# Side-chain swaps in a nanobody against TraM

The target was the probable transcriptional repressor TraM.

Target sequence: MNDMGSSEVNDENKEKEARYSVMTKSELEALAVSAIREHRRLLWADQAVYEEWLRASDDPSISGPVLQTLQDEYVARQKRSEAQQEELSDILDALGFVPDVPFDDDN

Starting nanobody, numbered sequentially along the chain: QVQLQESGGGLVQAGGSLRLSCAASGQTSSLAVIGWFRQAPGKEREFVALIDRILLSTYYADSVQGRFTISRDNAETTVYLQMNSLKPEDTAVYYCAASRRLGRRSEKDIDYWGQGTQVTVSS

Predicted complex (target, then binder):
Amino acid sequence: MNDMGSSEVNDENKEKEARYSVMTKSELEALAVSAIREHRRLLWADQAVYEEWLRASDDPSISGPVLQTLQDEYVARQKRSEAQQEELSDILDALGFVPDVPFDDDN
Amino acid sequence: QVQLQESGGGLVQAGGSLRLSCAASGQTSSLAVIGWFRQAPGKEREFVALIDRILLSTYYADSVQGRFTISRDNAETTVYLQMNSLKPEDTAVYYCAASRRLGRRSEKDIDYWGQGTQVTVSS
Repeated sequence: MNDMGSSEVNDENKEKEARYSVMTKSELEALAVSAIREHRRLLWADQAVYEEWLRASDDPSISGPVLQTLQDEYVARQKRSEAQQEELSDILDALGFVPDVPFDDDN
Repeated sequence: QVQLQESGGGLVQAGGSLRLSCAASGQTSSLAVIGWFRQAPGKEREFVALIDRILLSTYYADSVQGRFTISRDNAETTVYLQMNSLKPEDTAVYYCAASRRLGRRSEKDIDYWGQGTQVTVSS
């Protein structure tokens, strides 16, 4: 299959794999911990934006274009969070285990 | 590679309880998600319960919420499904399922499957 999109995706994956292969296990683990925390943060933020959209969709004073803007933000955030989730999975594959990352213990 | 082996299935009367076990071996520390699906005769395989090791949470299908509990042994290689208040509609082959990658609760997102264990709930 000769697909320009497929070729570009393969090149990005190859670059990511090369980057991880030169990292120490300690560096990979720190990256994994950071990515896990970012994943949790992104999902929290996505929920907040979704709830904003829900409130707006129930408000008859909100214009169609404003509602569309909120929906576009929600969709864009979901796409970003899915990409970050895939990157997190790639980091964990390179690390070889899922580190134990407790919730919010430094706040 | 990860191998999954279920046990604990059998015949039980409606209202009864059953505990399924899934012994995991191999590179089990790499698993991000582990849980259970089931397949009733003539139906598609459906999600039952999972443990998400990234979000540190458990999730259940609506049909089993409050009746089933998923848990792990603190030695970390065995996952359990405690099934209480069983109903004839819970009759199915139950599969242990695991993934190295995060995803939705769809069978297409699962990397590793057990062989299945039959649960039959008589009325």

All structures and binding effects described here were computed, and none was measured.

## Variant 1: R101H

In the binder's CDR3, R101 formed salt bridges with target E86, D90 and D93, hydrogen-bonded to the E86 backbone and rested against S89. The R101H variant's affinity was estimated to be far lower than that of the starting design, which remained the parent sequence.

No reliable pose emerged. Histidine is shorter than arginine and mostly uncharged, so it probably could not engage this acidic stretch of helix.

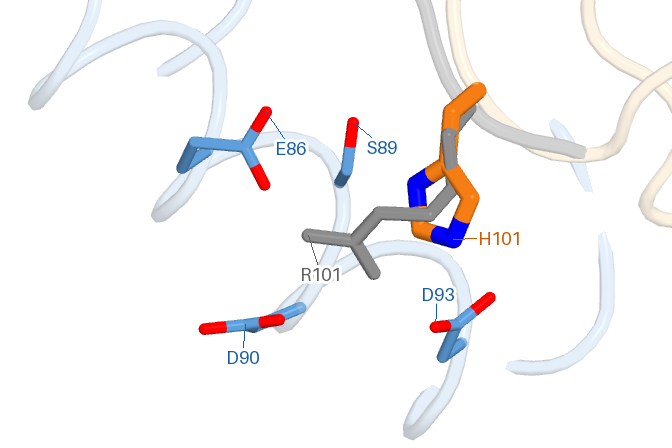
R101H laid onto the earlier pose beside target E86, S89, D90 and D93, with the old side chain gray, the new one orange and target residues blue. In every panel, a dashed line is a polar contact in that particular model; the text follows the consensus of the predictions, so the two can differ.

## Variant 2: I54M

I54 in CDR2 lay against target I36 and made a backbone hydrogen bond to R40. With methionine there, predicted affinity was seemingly about the same, and the swap was not kept.

M54 preserved those contacts and also reached target L88, L92 and V98. Binder D52 gained a hydrogen bond to target H39, while binder R100 lost its salt bridge to target D93. The gains and the loss may have cancelled.

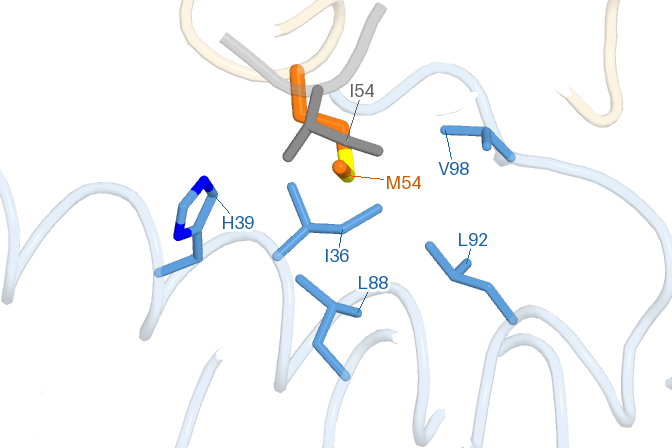
I54M with target I36, H39, L88, L92 and V98.

## Variant 3: L102V

L102 in CDR3 nestled against target H39, Q85 and L88, with its backbone hydrogen-bonded to Q85 and S89. L102V looked like an improvement in the predictions and became the parent sequence.

V102 kept the backbone bonds and the Q85 and L88 packing, trading contact with H39 for S89. A shorter side chain may fit more easily where the loop's backbone runs close to the target helix.

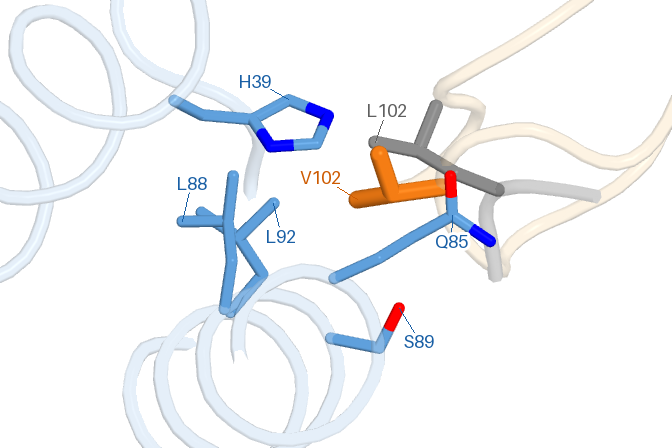
L102V with target H39, Q85, L88, S89 and L92.

## Variant 4: L31S

L31 in CDR1 only grazed target V98. Affinity after L31S was estimated to be lower than that of the parent sequence, so leucine stayed.

S31 grazed V98 too, but binder L55 lost its packing against target R40, and binder V102 lost its backbone bond to target Q85. The cost appeared to be indirect, perhaps through a shift in the loops.

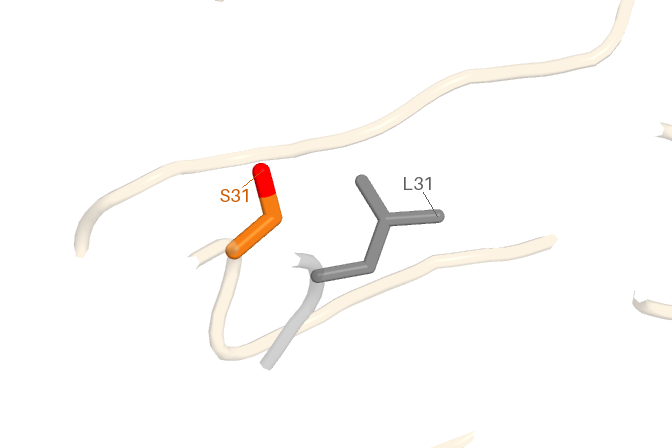
L31S, with no target residue near enough to draw.

## Variant 5: G103R

G103 in CDR3 made only glancing contact with target Q85. Compared with the parent sequence, G103R seemingly had lower predicted affinity, and it was set aside.

R103 engaged Q85 no more closely. Binder V102 picked up target H39, but binder R104 lost its salt bridge to target E86. In this background, arginine may have disturbed its neighbor without adding a firm contact of its own.

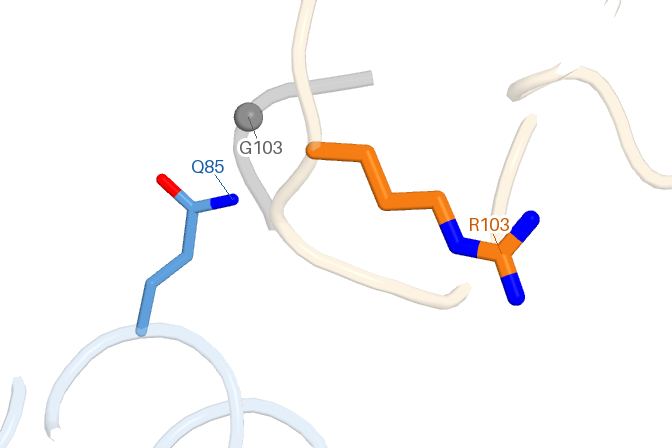
G103R with target Q85.

## Variant 6: R53K

R53 in CDR2 leaned on target V98. In the modelling, R53K looked like a wash, and the parent sequence was unchanged.

K53 only brushed target R40 and V98. Close packing on V98 therefore seemed dispensable here, at least with a side chain that remained long and positive.

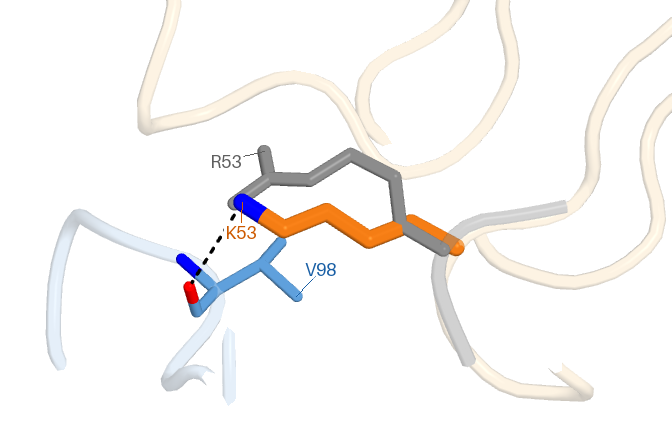
R53K with target V98.

## Variant 7: A32P

A32 in CDR1 sat just within reach of target V98. The A32P variant's affinity was estimated to be close to that of the parent sequence, and alanine was retained.

P32 packed against V98, while binder L56 lost its packing on target P102. One nonpolar contact may simply have replaced another.

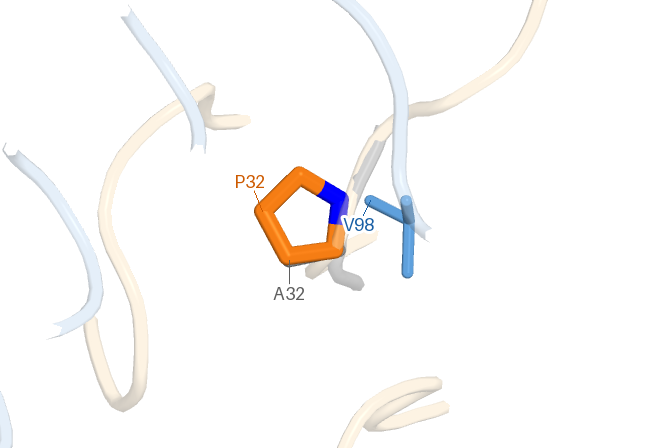
A32P with target V98.

## Variant 8: S30G, R53K and R100T

Binder S30 skimmed target G96, F97 and V98, binder R53 rested on V98, and binder R100 made only light contact with target D93 in this parent sequence. Predicted affinity seemed far lower after the combined swaps, and none was kept.

The complex could not be modelled with confidence. Since R53K alone had been neutral, suspicion fell on the added flexibility of S30G or the charge lost with R100T, but this variant could not separate the effects.

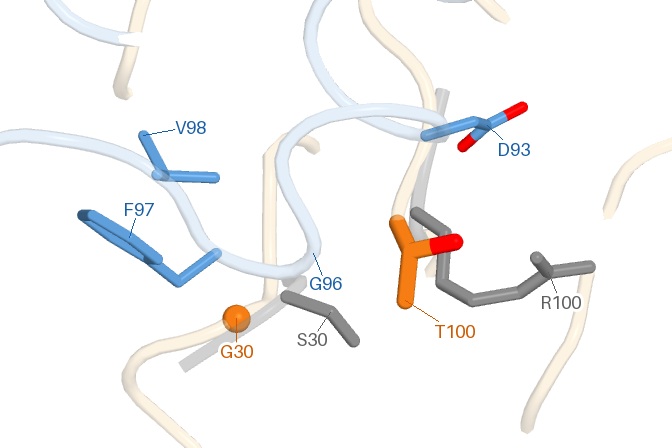
S30G and R100T with target D93, G96, F97 and V98.

## Variant 9: S29R, L31S and G103R

S29 in CDR1 shared a backbone-to-backbone hydrogen bond with target V98. Binder L31 and G103 lightly touched target V98 and Q85, respectively. The triple mutant looked like a gain in predicted affinity, and all three swaps entered the parent sequence.

The new residues did little directly: R29 skimmed target G96, F97 and V98, S31 grazed V98, and R103 had no persistent partner. However, binder S30 now packed against target L92 and G96 and hydrogen-bonded to D93. Binder L55 and L56 lost packing on target R40, as did binder R101 on target S89.

L31S and G103R had each fared worse alone, so their effects may depend on context. A shifted pose or extra positive charge near an acidic target could have helped, but no single swap could be credited.

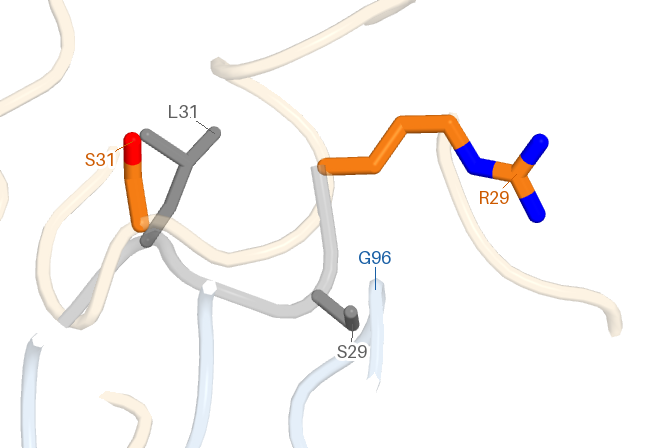
S29R and L31S near target G96, with the old binder laid onto the new pose.

## Variant 10: I54W

Binder I54 now sat among target I36, H39 and L88, still with its backbone bond to R40. The I54W variant's affinity was estimated to be far below that of the parent sequence, and it was dropped.

No dependable pose was found. The site had accepted flexible methionine, which suggested that tryptophan's rigid ring system was too bulky for the space between the target helices.

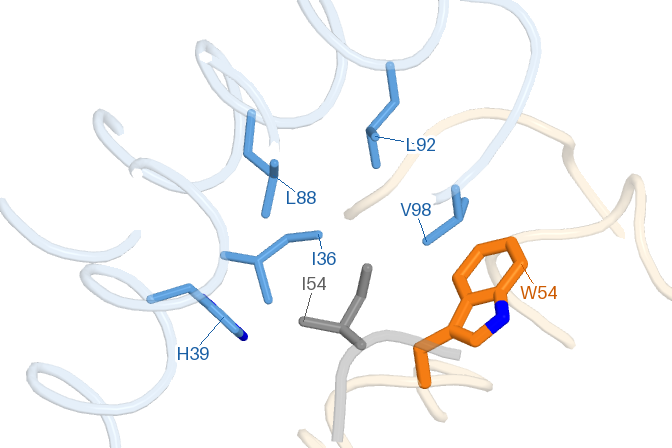
I54W with target I36, H39, L88, L92 and V98.

## Variant 11: R100T

In this parent sequence, CDR3 residue R100 formed salt bridges with target E86, D90 and D93, and met S89 through packing and a backbone hydrogen bond. Seemingly, R100T lowered the computed affinity, so arginine stayed.

T100 retained only the backbone bond, and binder R101 lost its packing on target Q85. The likely cause was that short, neutral threonine could not pair with the acidic side chains.

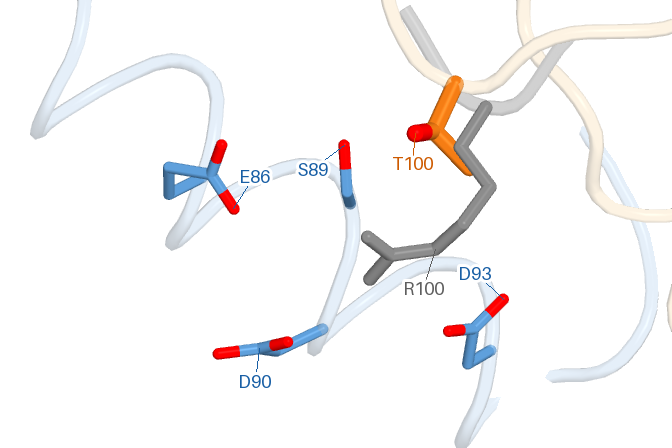
R100T with target E86, S89, D90 and D93.

## Variant 12: R105Y

R105 in CDR3 had no lasting contact with the target. R105Y looked like a step forward in the predictions and became the parent sequence.

Y105 had no lasting contact either. Binder R101 regained packing on target S89 and salt bridges to D90 and D93, while binder S30 lost its contacts with target L92 and D93, and binder I54 lost target H39. Tyrosine may have changed how CDR3 sat, though its own contacts did not explain the gain.

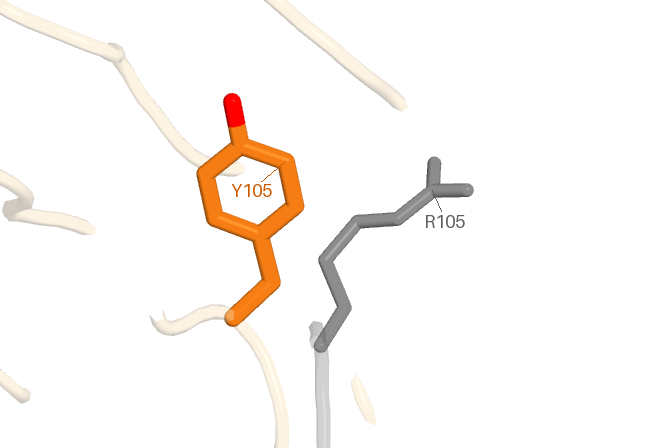
R105Y, with the old binder laid onto the new pose and no target residue near enough to draw.

## Variant 13: R53S

Binder R53 still lay against target V98. Affinity after R53S was estimated to be far lower than that of the parent sequence, and the swap was discarded.

S53 only brushed target R40 and V98, and binder R101 lost its packing on target S89. Lysine had made similarly faint contacts without penalty in an earlier background, so contacts did not account for the size of the drop. Length or positive charge, which serine lacks, may have mattered.

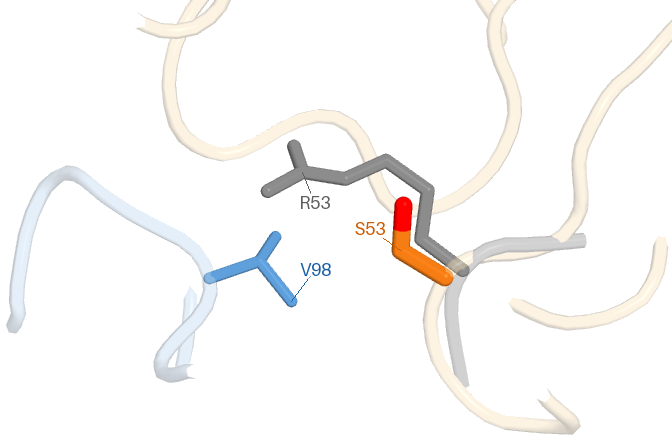
R53S with target V98.

## Variant 14: R29L, R101E and R103G

By now, binder R29 packed against target F97 and hydrogen-bonded to the V98 backbone. Binder R101 paired with target E86, D90 and D93 and touched S89, while binder R103 rested on target L43 and Q85. The triple mutant's predicted affinity seemed far lower, and the parent sequence stood.

No trustworthy pose resulted. Removing three arginines and placing glutamate beside an acidic patch plausibly turned attraction into repulsion, although each swap's share was unknown.

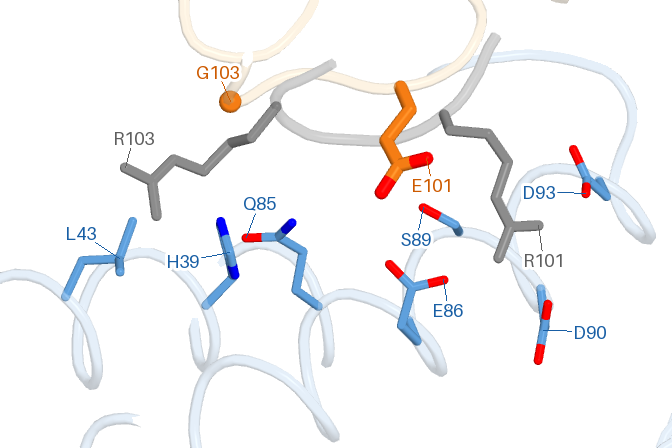
R101E and R103G laid onto the earlier pose, with target H39, L43, Q85, E86, S89, D90 and D93.

## Variant 15: L56F, V102M and R104K

L56 in CDR2 contacted target R40, P102 and F103. Binder V102 fitted against target H39, Q85, L88 and S89, with backbone bonds to Q85 and S89, and binder R104 formed a salt bridge with target E86. This mutant looked like a large step backward in the modelling and was not kept.

F56 packed only against target F103. M102 touched target H39, Q85 and L88 but lost the backbone bonds, whereas K104 preserved the salt bridge. The bulkier residues may have unseated their loops, but none of these swaps was tested alone.

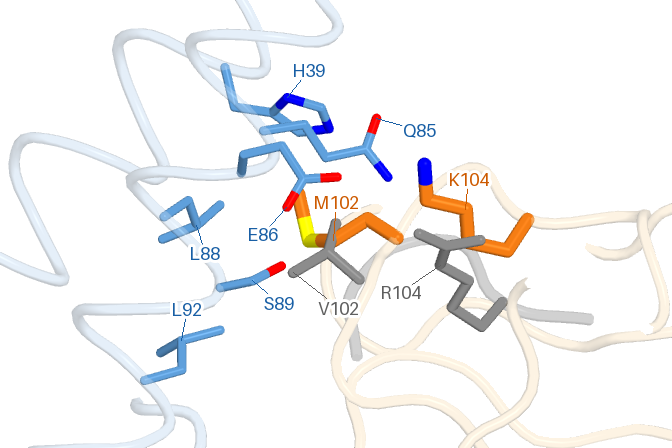
V102M and R104K with target H39, Q85, E86, L88, S89 and L92.

## Variant 16: L56V

Binder L56 spanned target R40, P102 and F103. The L56V variant's affinity was estimated to be lower than that of the parent sequence, so leucine remained.

V56 reached only F103. Binder S30 gained a hydrogen bond to target D93 and binder I54 gained target H39 and L88, but binder R101 lost its contacts with target S89, D90 and D93. Valine was probably too short to cover leucine's patch.

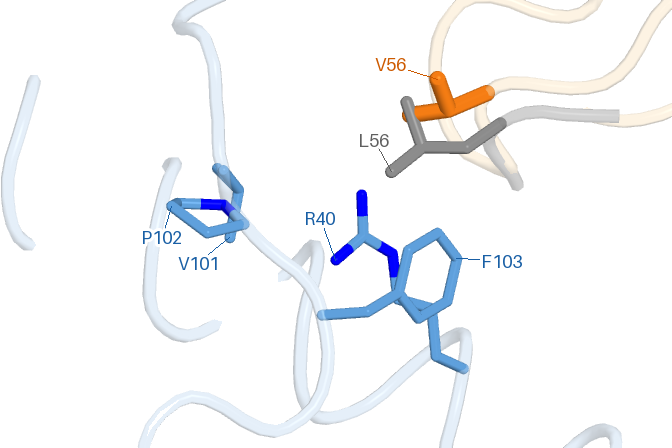
L56V with target R40, V101, P102 and F103.

## Variant 17: V102A

Binder V102 packed against target H39, Q85, L88 and S89 and made backbone bonds to Q85 and S89. With alanine, computed affinity was seemingly about the same, and the parent sequence kept valine.

A102 held only the H39 packing and the Q85 bond. Binder S30 gained target L92 and D93, and binder I54 gained target H39, while binder R101 lost target S89, D90 and D93. The new contacts may have offset those lost.

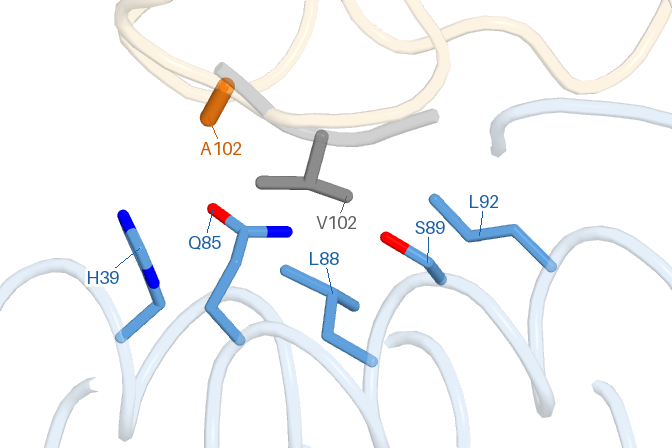
V102A with target H39, Q85, L88, S89 and L92.

## The resulting design

Variant 12 was the best overall, carrying S29R, L31S, L102V, G103R and R105Y. It was predicted to bind far better than the starting nanobody, with a confidently modelled interface.

Final sequence: QVQLQESGGGLVQAGGSLRLSCAASGQTRSSAVIGWFRQAPGKEREFVALIDRILLSTYYADSVQGRFTISRDNAETTVYLQMNSLKPEDTAVYYCAASRRVRRYSEKDIDYWGQGTQVTVSS

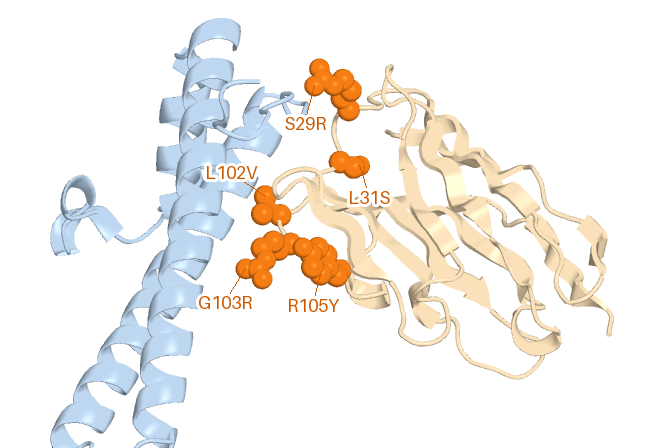
The whole final complex, with the target pale blue, the binder pale orange and side chains that differ from the start as orange spheres.

## What the predictions favored against TraM

The predictions favored long, positive CDR3 side chains facing target E86, D90 and D93, supplied by binder R100, R101 and R104. At binder position 102, they favored a compact residue with its backbone bonded to the target helix: valine outperformed leucine, and alanine roughly matched valine.

In CDR2, medium-sized hydrophobic residues carried the packing, with I54 on target I36, L55 on target L43, and L56 across target R40, P102 and F103. Methionine was tolerated at binder position 54, and position 53 appeared to need a long, positive side chain. In CDR1, R29 held the target loop at F97 and V98, although it arrived in a combination and its own contribution was never isolated.

The predictions argued against giving up positive charge at binder positions 53, 100 or 101, placing tryptophan at 54, or shortening the side chain at 56. They also disfavored L31S and G103R as lone swaps, even though both belonged to a favored combination.